# Shaping a nanobody against the RCK C-terminal domain of CGSHiGG_02670

A phenylalanine in a surface loop is the landmark of this site on the RCK C-terminal domain of CGSHiGG_02670, a putative transport protein from Haemophilus influenzae. The binder is a nanobody (VHH), numbered sequentially along its chain. All structures and outcomes here are computed predictions, and real binding may differ.

Target sequence: VDAPTVAYSGEIRSERVVVTNEKVLGKKIRALGIHQKYGVVISRLNRAGIELVPTGNTTLQFGDVLHMVGRSDVLNQAISVIGN

Starting nanobody: QVQLQESGGGLVQAGGSLRLSCTTSGRTYNIVIMSWFRQAPGEEREFVGAIILRKGKTYYADSVKGRFTISRDNAKNTFYLQMNSLKTEDTAVYYCAALGRSETGGEETYTYYWGQGTQVTVSS

Co-folded model of the target and the binder:
């Protein structure tokens, strides 16, 4: 995981994650439940070199690079749903 | 920089087979994922399949599962797309793509690199 272990639990952080988990392929971002469970948002998505602003209806494809933002104490858990 | 060159495209009868090659050069040690995409005229570029280099695991679009296989030859820096049981709807320009990961100033960046494409035409 990329997040430092010394970060405060309330600190907002961002990380880039590549979509590699088979269980999330083809699912809408809303269906992942990561915002509801962790309060983590996906602010940007790079799909095959093109930067997109995703919505809850955006479906994940293998190799998408996500920019995830959320509280440092839960961000790594949300990231593990996506892959790495 | 990573450079990619596809080859092996051509005309093939439906039901036939064709193998595409993608030769990589440059900073290939940065590549984390190799992928194949395709694009038919007037359509958006479509994911076909990929291999995660560190793990060797492959993934395929549902439309090609069981018919297409990705493999690699590390000695030749070459990735292959074996296409079997070809259908007319497989007609497209096929592109290989590499997702490279680099770190500058402690921040990770991801860059897609693309080949020029190779035409595959499946006749009925």
């Amino acid at each position: 995981v990329d997040a430092p272990t010394v970060a405060y639990s309330g600190e907002i952080r961002s990380e880039r994650v590549v979509v590699t988990n088979e269980k999330v392929l083809g699912k809408k971002i809303r269906a992942l439940g990561i915002h509801q469970k962790y309060g983590v948002v996906i602010s940007r998505l790079n799909r095959a070199g093109i930067e997109l602003v995703p919505t809850g209806n955006t479906t994940l494809q293998f190799g998408d690079v996500l920019h995830m933002v959320g509280r440092s104490d839960v961000l790594n858990q949300a990231i593990s749903v996506i892959g790495n | 920089q990573v450079q990619l060159q596809e080859s092996g495209g051509g005309l093939v009868q439906a039901g036939g087979s064709l193998r595409l090659s993608c030769t990589t050069s440059g900073r290939t040690y940065n590549i984390v994922i190799m992928s194949w995409f395709r694009q038919a005229p007037g359509e958006e570029r479509e994911f076909v399949g990929a291999i995660i280099l560190r793990k060797g695991k492959t993934y395929y679009a549902d439309s090609v599962k069981g018919r297409f296989t990705i493999s690699r030859d590390n000695a030749k820096n070459t990735f292959y797309l074996q296409m079997n049981s070809l259908k007319t709807e497989d007609t497209a320009v096929y592109y290989c793509a590499a997702l490279g990961r680099s770190e500058t100033g402690g921040e990770e960046t991801y860059t897609y690199y693309w080949g020029q494409g190779t035409q595959v035409t499946v006749s009925s």

That phenylalanine, target F62, is surrounded by binder I33 in CDR1, framework F47, and A50, I52 and Y59 in CDR2. From CDR3, L99 and Y110 cover the target's strand residues V18 and V65, while Y112 joins framework F37 and W114 against target A48. Salt bridges link binder K57 to target E22 and binder E107 to target R16.

Each round mutates the working design, the best nanobody up to that point.

## Round 1: K55->L

K55->L in CDR2 leaves the modelled interaction about the same. Lysine only grazes target N84, and so does leucine, which suggests that the charge matters little at this edge of the interface. The working design keeps K55.

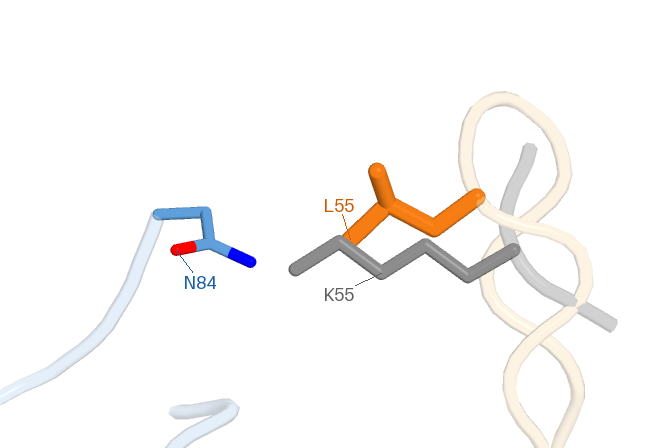
K55->L beside target N84, with the old side chain in gray, the new one in orange and the target in blue. Each close-up shows one of several predicted models, with close polar atoms joined by dashes; the text follows the consensus of the predictions, so the two can differ.

## Round 2: K57->R, E107->I, E108->P, Y110->F

Together, K57->R, E107->I, E108->P and Y110->F have a neutral predicted effect. The salt bridges to target E22 and R16 both disappear, and binder Y112 leaves target A48. P108 stays peripheral, while F110 covers target R16, V18 and V65 as tyrosine does. Either those bridges contribute little or another change offsets their loss. None of the mutations is kept.

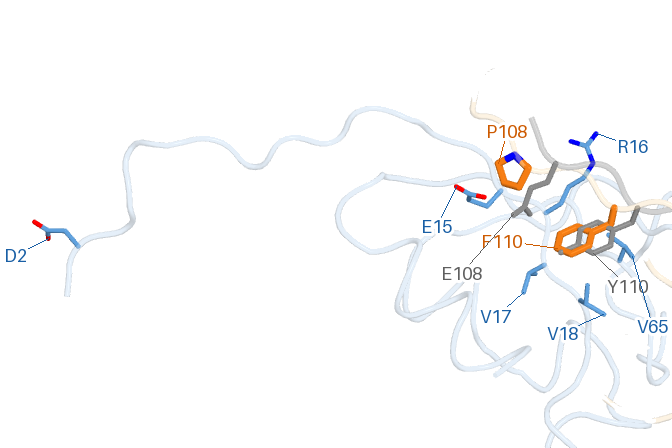
Y110->F and E108->P with target E15, R16, V18 and V65.

## Round 3: I52->N

With I52->N in CDR2, the modelled interaction is essentially unchanged. Isoleucine rests against target T20 and F62, whereas the polar asparagine only brushes T20. This part of the enclosure around F62 seems dispensable when the rest is intact. I52 stays.

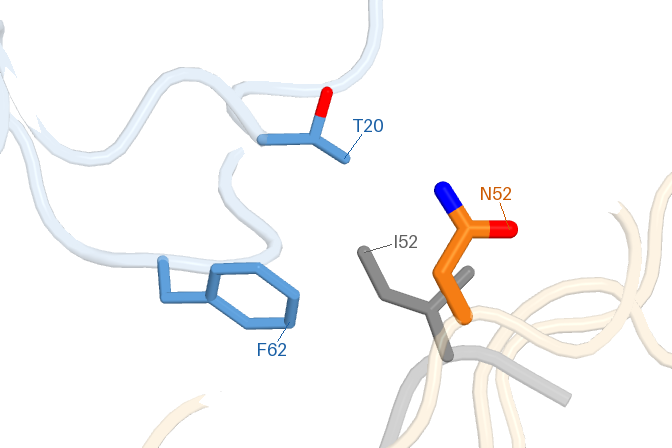
I52->N next to target T20 and F62.

## Round 4: M34->L

M34->L in CDR1 has no clear predicted effect. Neither side chain makes lasting contact with the target. Elsewhere, binder K55 gains hydrogen bonds to target N84 and binder I52 slips off target F62, with no net benefit. M34 is retained.

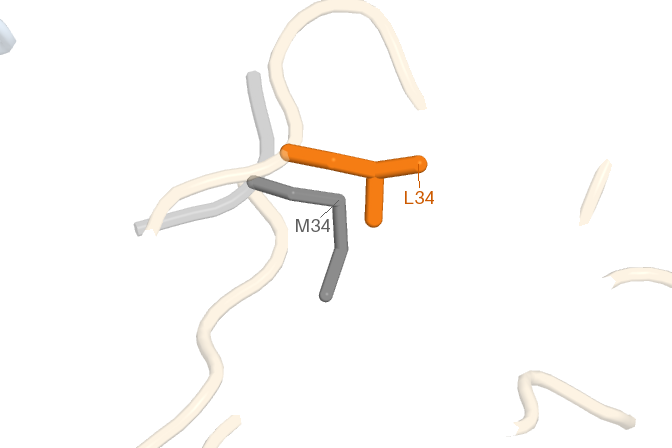
M34->L, with no target residue near enough to show.

## Round 5: Y112->Q

The modelled interaction holds steady after Y112->Q in CDR3. Tyrosine lies against target A48 and hydrogen-bonds to the backbone of G63. Glutamine gives up that bond but touches both A48 and G49, and binder K55 gains a hydrogen bond to target N84. A ring appears optional beside this loop, although the working design keeps Y112.

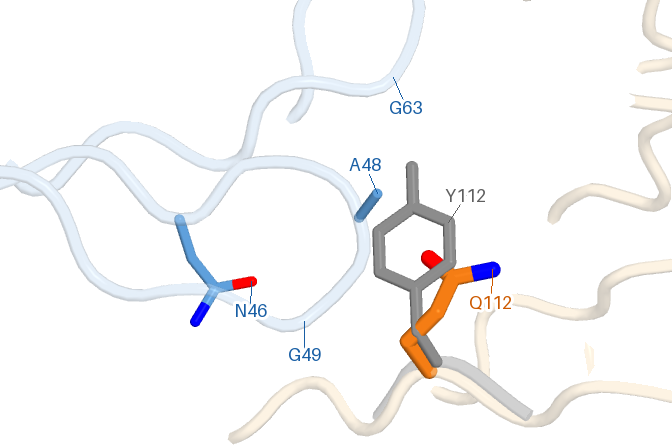
Y112->Q among target N46, A48, G49 and G63.

## Round 6: I33->R, K57->R, Y59->M, Y112->M

Combining I33->R, K57->R, Y59->M and Y112->M makes the modelled interaction far weaker. The nanobody can no longer be placed reliably, so its new contacts are unknown. Binder I33 and Y59 both flank target F62, and adding a charge there while removing a ring could spoil that nonpolar setting. No single mutation can be blamed, and all are dropped.

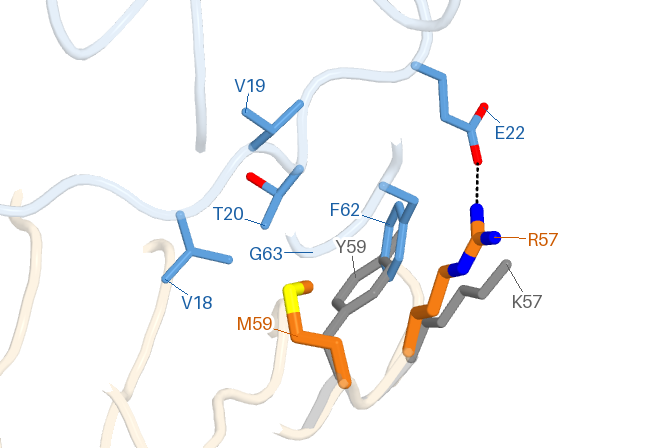
Y59->M and K57->R near target T20, E22 and F62, with the old binder overlaid on the new pose.

## Round 7: I33->L

I33->L in CDR1 has a positive predicted effect. Both isomers sit against target F62, so the contacts alone do not explain the gain. Leucine branches farther from the backbone and may fit the ring more comfortably. L33 enters the working design.

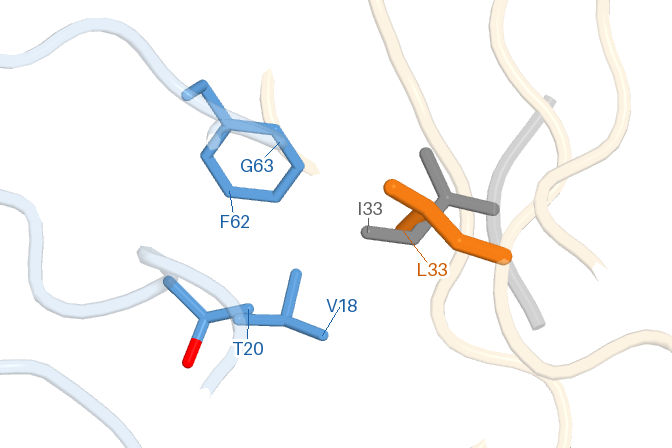
I33->L with target V18, T20, F62 and G63.

## Round 8: L33->T, L99->S, E107->Y

For L33->T, L99->S and E107->Y, the predicted effect is strongly negative, and no dependable pose emerges. In the working design, L33 meets target F62 and L99 covers target V18 and V65. Smaller, polar side chains would probably cover these hydrophobic surfaces poorly, though the new tyrosine may also contribute. The set is discarded.

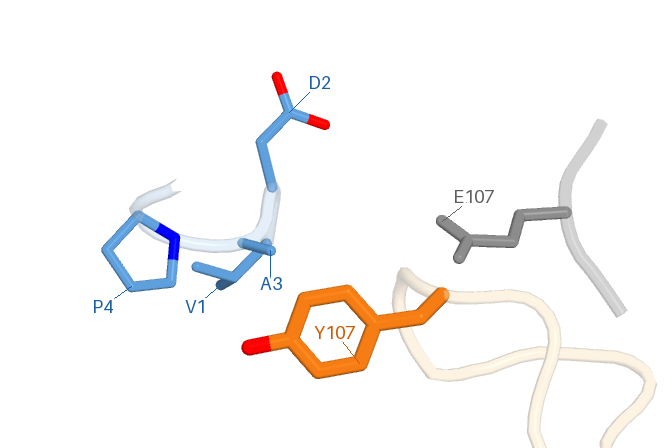
E107->Y near target V1, D2, A3 and P4, with the old binder overlaid on the new pose.

## Round 9: E108->W

E108->W in CDR3 makes little difference to the modelled interaction. It removes a negative charge close to target E15 and preserves a backbone hydrogen bond to target R16. Binder K57 pairs with target E22 and binder Y110 hydrogen-bonds to target N84, yet these favorable-looking changes bring no gain. E108 stays in this round.

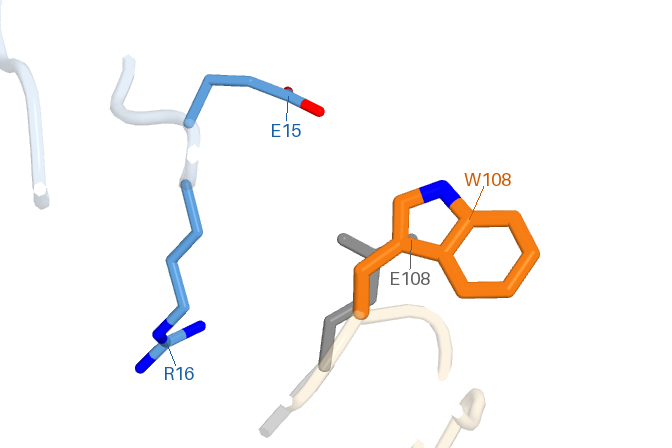
E108->W beside target E15 and R16.

## Round 10: L53->V, T104->V, E108->I

With L53->V, T104->V and E108->I, the modelled interaction gets stronger. Binder positions 53 and 104 have no lasting target contact before or after. I108 keeps the backbone hydrogen bond to target R16 without a like charge near E15, and binder W114 gains a hydrogen bond to the backbone of target A48.

Relief of repulsion is unlikely to be the whole explanation, since tryptophan removes the same charge in round 9 without benefit. All three mutations are carried forward, with their separate shares unknown.

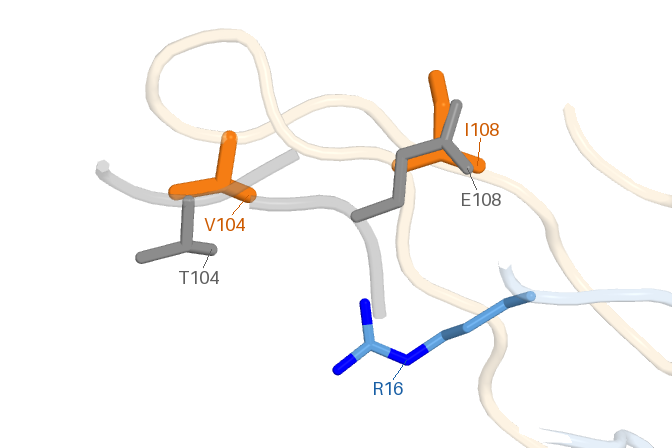
E108->I and T104->V with target R16.

## Round 11: K57->R, T109->D, Y110->F, T111->K

The predicted effect of K57->R, T109->D, Y110->F and T111->K is positive. K57 by now only skims target E22, whereas arginine forms a salt bridge with it and hydrogen-bonds to the backbone of target T20. In CDR3, T109 has no steady partner, but aspartate lies against target R16 and pairs with its charge. F110 preserves the ring's contacts with target R16, V18 and V65, and position 111 remains out of contact.

The charge pairs are a plausible source of the gain, although R57 does not engage E22 in round 2 and so seems to depend on its surroundings. All four mutations join the working design.

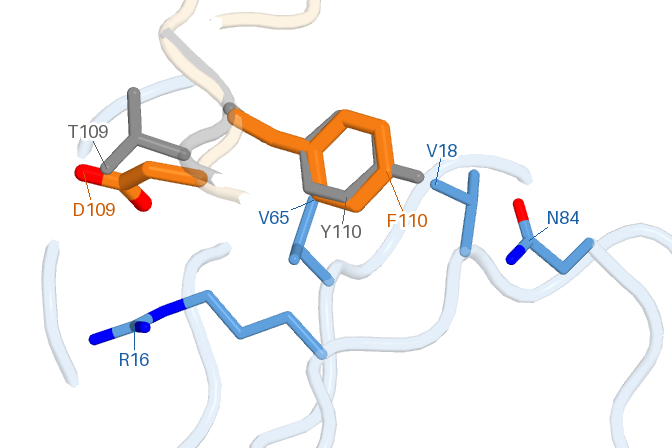
Y110->F and T109->D with target R16, V18, V65 and N84.

## Round 12: L33->I, R54->S, K55->L, I108->P

L33->I, R54->S, K55->L and I108->P weaken the modelled interaction. I33 still meets target F62, while S54 and L55 make no steady contact. P108 and binder R101 reach the target's N-terminal end, where binder E103 also comes near the like-charged target D2. Meanwhile, binder R57 loses its bridge to target E22, and D109 no longer nestles against target R16. These losses and the reversal of round 7 may each count. Nothing is kept.

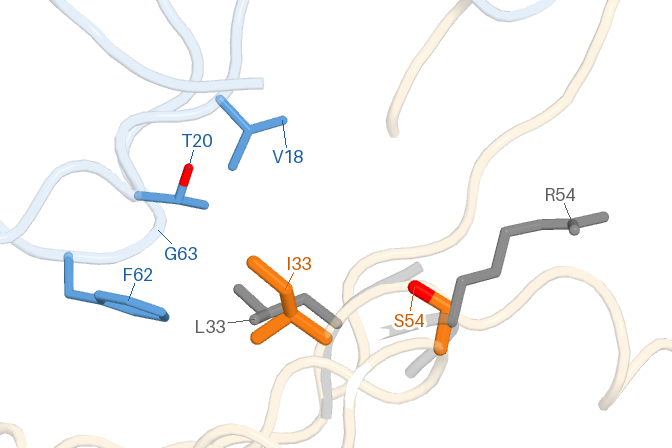
L33->I and R54->S with target V18, T20, F62 and G63.

## Round 13: L99->W, D109->W, F110->I

After L99->W, D109->W and F110->I, the modelled interaction is much weaker, and the pose is too uncertain to read. The replaced CDR3 residues together cover target R16, V18 and V65. The tryptophans may crowd this strand surface, while R16 also loses its acidic partner and the ring beside it. The working design is unchanged.

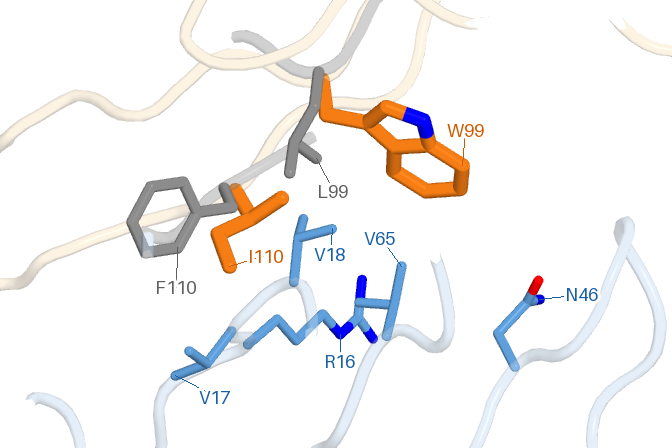
F110->I and L99->W near target R16, V18, N46 and V65, with the old binder overlaid on the new pose.

## Round 14: M34->L, R57->K, G100->L, F110->Y

M34->L, R57->K, G100->L and F110->Y add up to a roughly neutral predicted effect. Neither leucine settles on the target, and Y110 covers the same residues as phenylalanine. Lysine loses arginine's bonds to target T20 and E22, but binder Y59 picks up a hydrogen bond to the T20 backbone, perhaps compensating. Some packing against target L25, R16 and G49 also goes, with no evident cost. The mutations are not adopted.

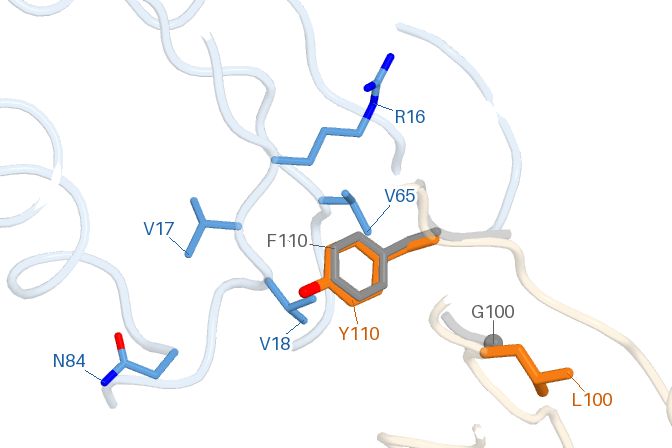
F110->Y and G100->L with target R16, V18, V65 and N84.

## Round 15: F110->W

F110->W alone has a large negative predicted effect. Tryptophan still touches target R16, V18 and V65, while binder D109 loses its packing against R16 and binder R57 gains a hydrogen bond to target N84. The same D109 packing is lost harmlessly in round 14, so the contacts do not account for the drop. Since phenylalanine and tyrosine are both tolerated, the larger double ring probably fits poorly. F110 stays.

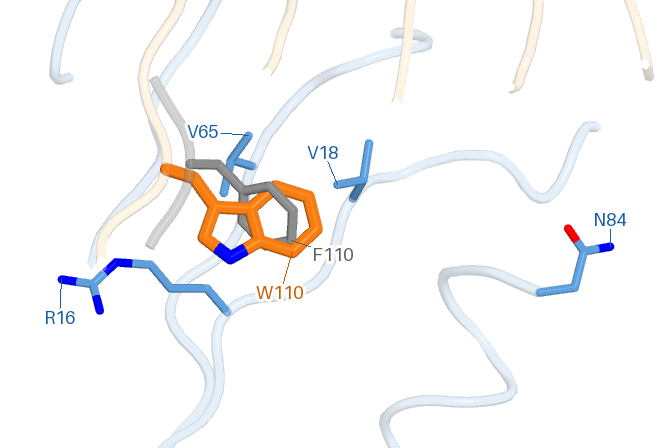
F110->W against target R16, V18, V65 and N84.

## Round 16: R57->K, G100->L, V104->I, F110->Y

With R57->K, G100->L, V104->I and F110->Y, the modelled interaction gets weaker. K57 keeps the bridge to target E22 but lacks the bond to T20. Y110 holds the ring's usual contacts, L100 and I104 find no steady partner, and binder D109 stops packing against target R16. This variant differs from that of round 14 only at the noncontacting positions 34 and 104, so the poorer result has no clear structural explanation. It is set aside.

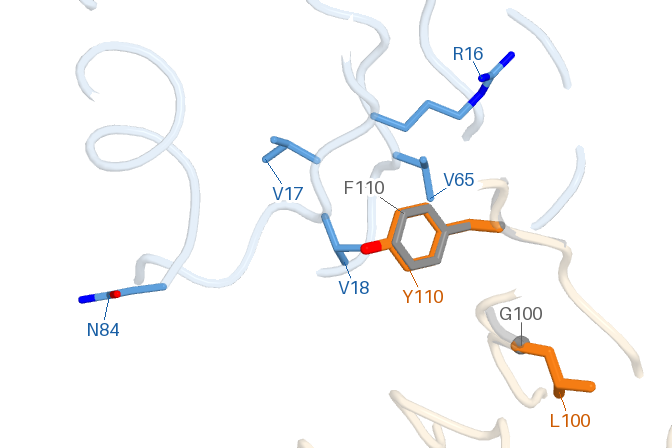
F110->Y and G100->L alongside target R16, V17, V18 and V65.

## Round 17: L33->I, E107->I, I108->P

The predicted effect of L33->I, E107->I and I108->P is negative. I33 remains on target F62, position 107 now lacks a stable contact with either side chain, and position 108 still only grazes target R16. Binder R57 loses its bridge to target E22, as in round 12, which shares I33 and P108. That loss or the return to isoleucine may be responsible. The set is dropped.

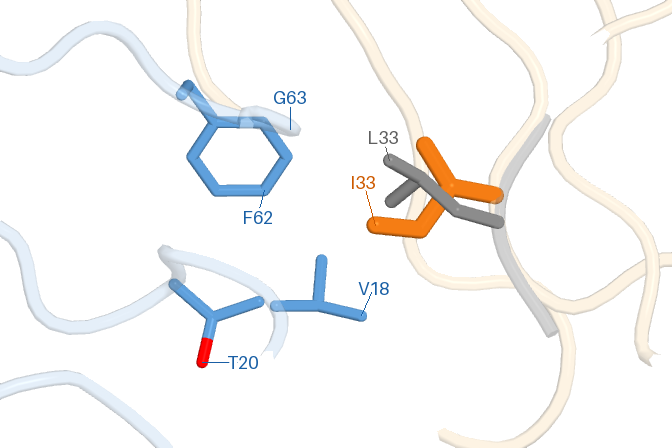
L33->I beside target V18, T20, F62 and G63.

## Round 18: L33->I, E103->R, F110->Y

L33->I, E103->R and F110->Y leave the modelled interaction slightly weaker. Positions 33 and 110 keep their partners, and position 103 has none before or after. Binder D109, however, loses both its packing and its salt bridge with target R16. This or the loss of L33 could explain the small decline, and the mutations are not kept.

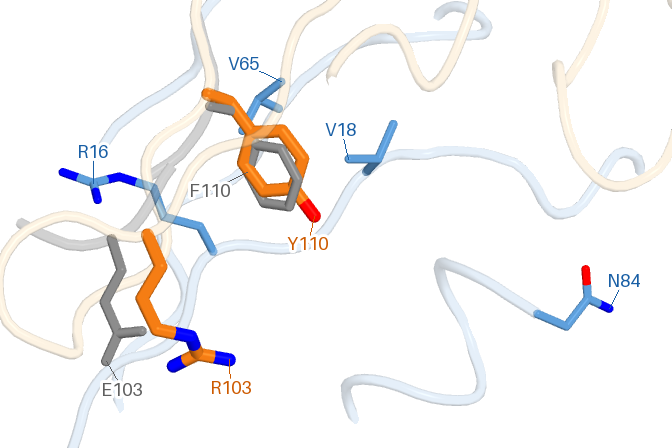
F110->Y and E103->R with target R16, V18, V65 and N84.

## The resulting design

The best design is the one from round 11, which carries I33->L, L53->V, K57->R, T104->V, E108->I, T109->D, Y110->F and T111->K. Its modelled interaction is far stronger than that of the starting nanobody, and its interface is predicted with moderate confidence.

Final nanobody: QVQLQESGGGLVQAGGSLRLSCTTSGRTYNIVLMSWFRQAPGEEREFVGAIIVRKGRTYYADSVKGRFTISRDNAKNTFYLQMNSLKTEDTAVYYCAALGRSEVGGEIDFKYYWGQGTQVTVSS

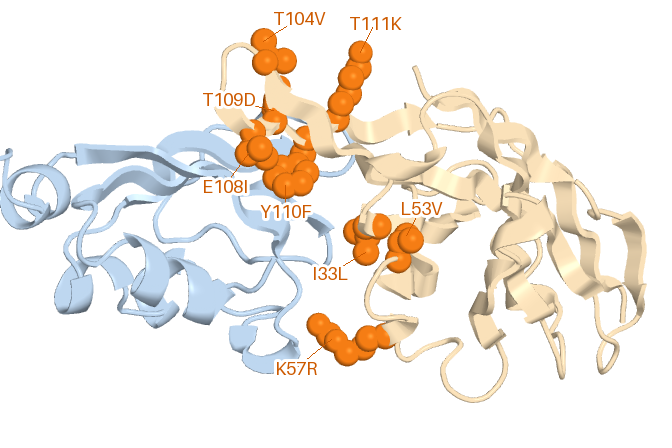
The whole final complex, with the target in pale blue, the binder in pale orange and side chains that differ from the start as orange spheres.

## What this target wants from a binder

The predictions favor a hydrophobic enclosure for target F62, built from binder L33, F47, A50, I52 and Y59. Leucine over isoleucine at 33 is the only gain traced to a single mutation. Over target V18 and V65, they favor leucine at 99 and a single aromatic ring at 110. Binder Y112 and W114 cover the target's A48 loop, and positions 52 and 112 each tolerate a polar amide.

Around this core, the favored design has complementary charges: arginine at 57 for target E22 and the T20 backbone, and aspartate at 109 for target R16. These arrive with other mutations, so their individual value is an inference.

The clearest thing to avoid is tryptophan at 110. The predictions also disfavor combinations that put a charged or polar residue at 33, or a small polar or very bulky residue at 99.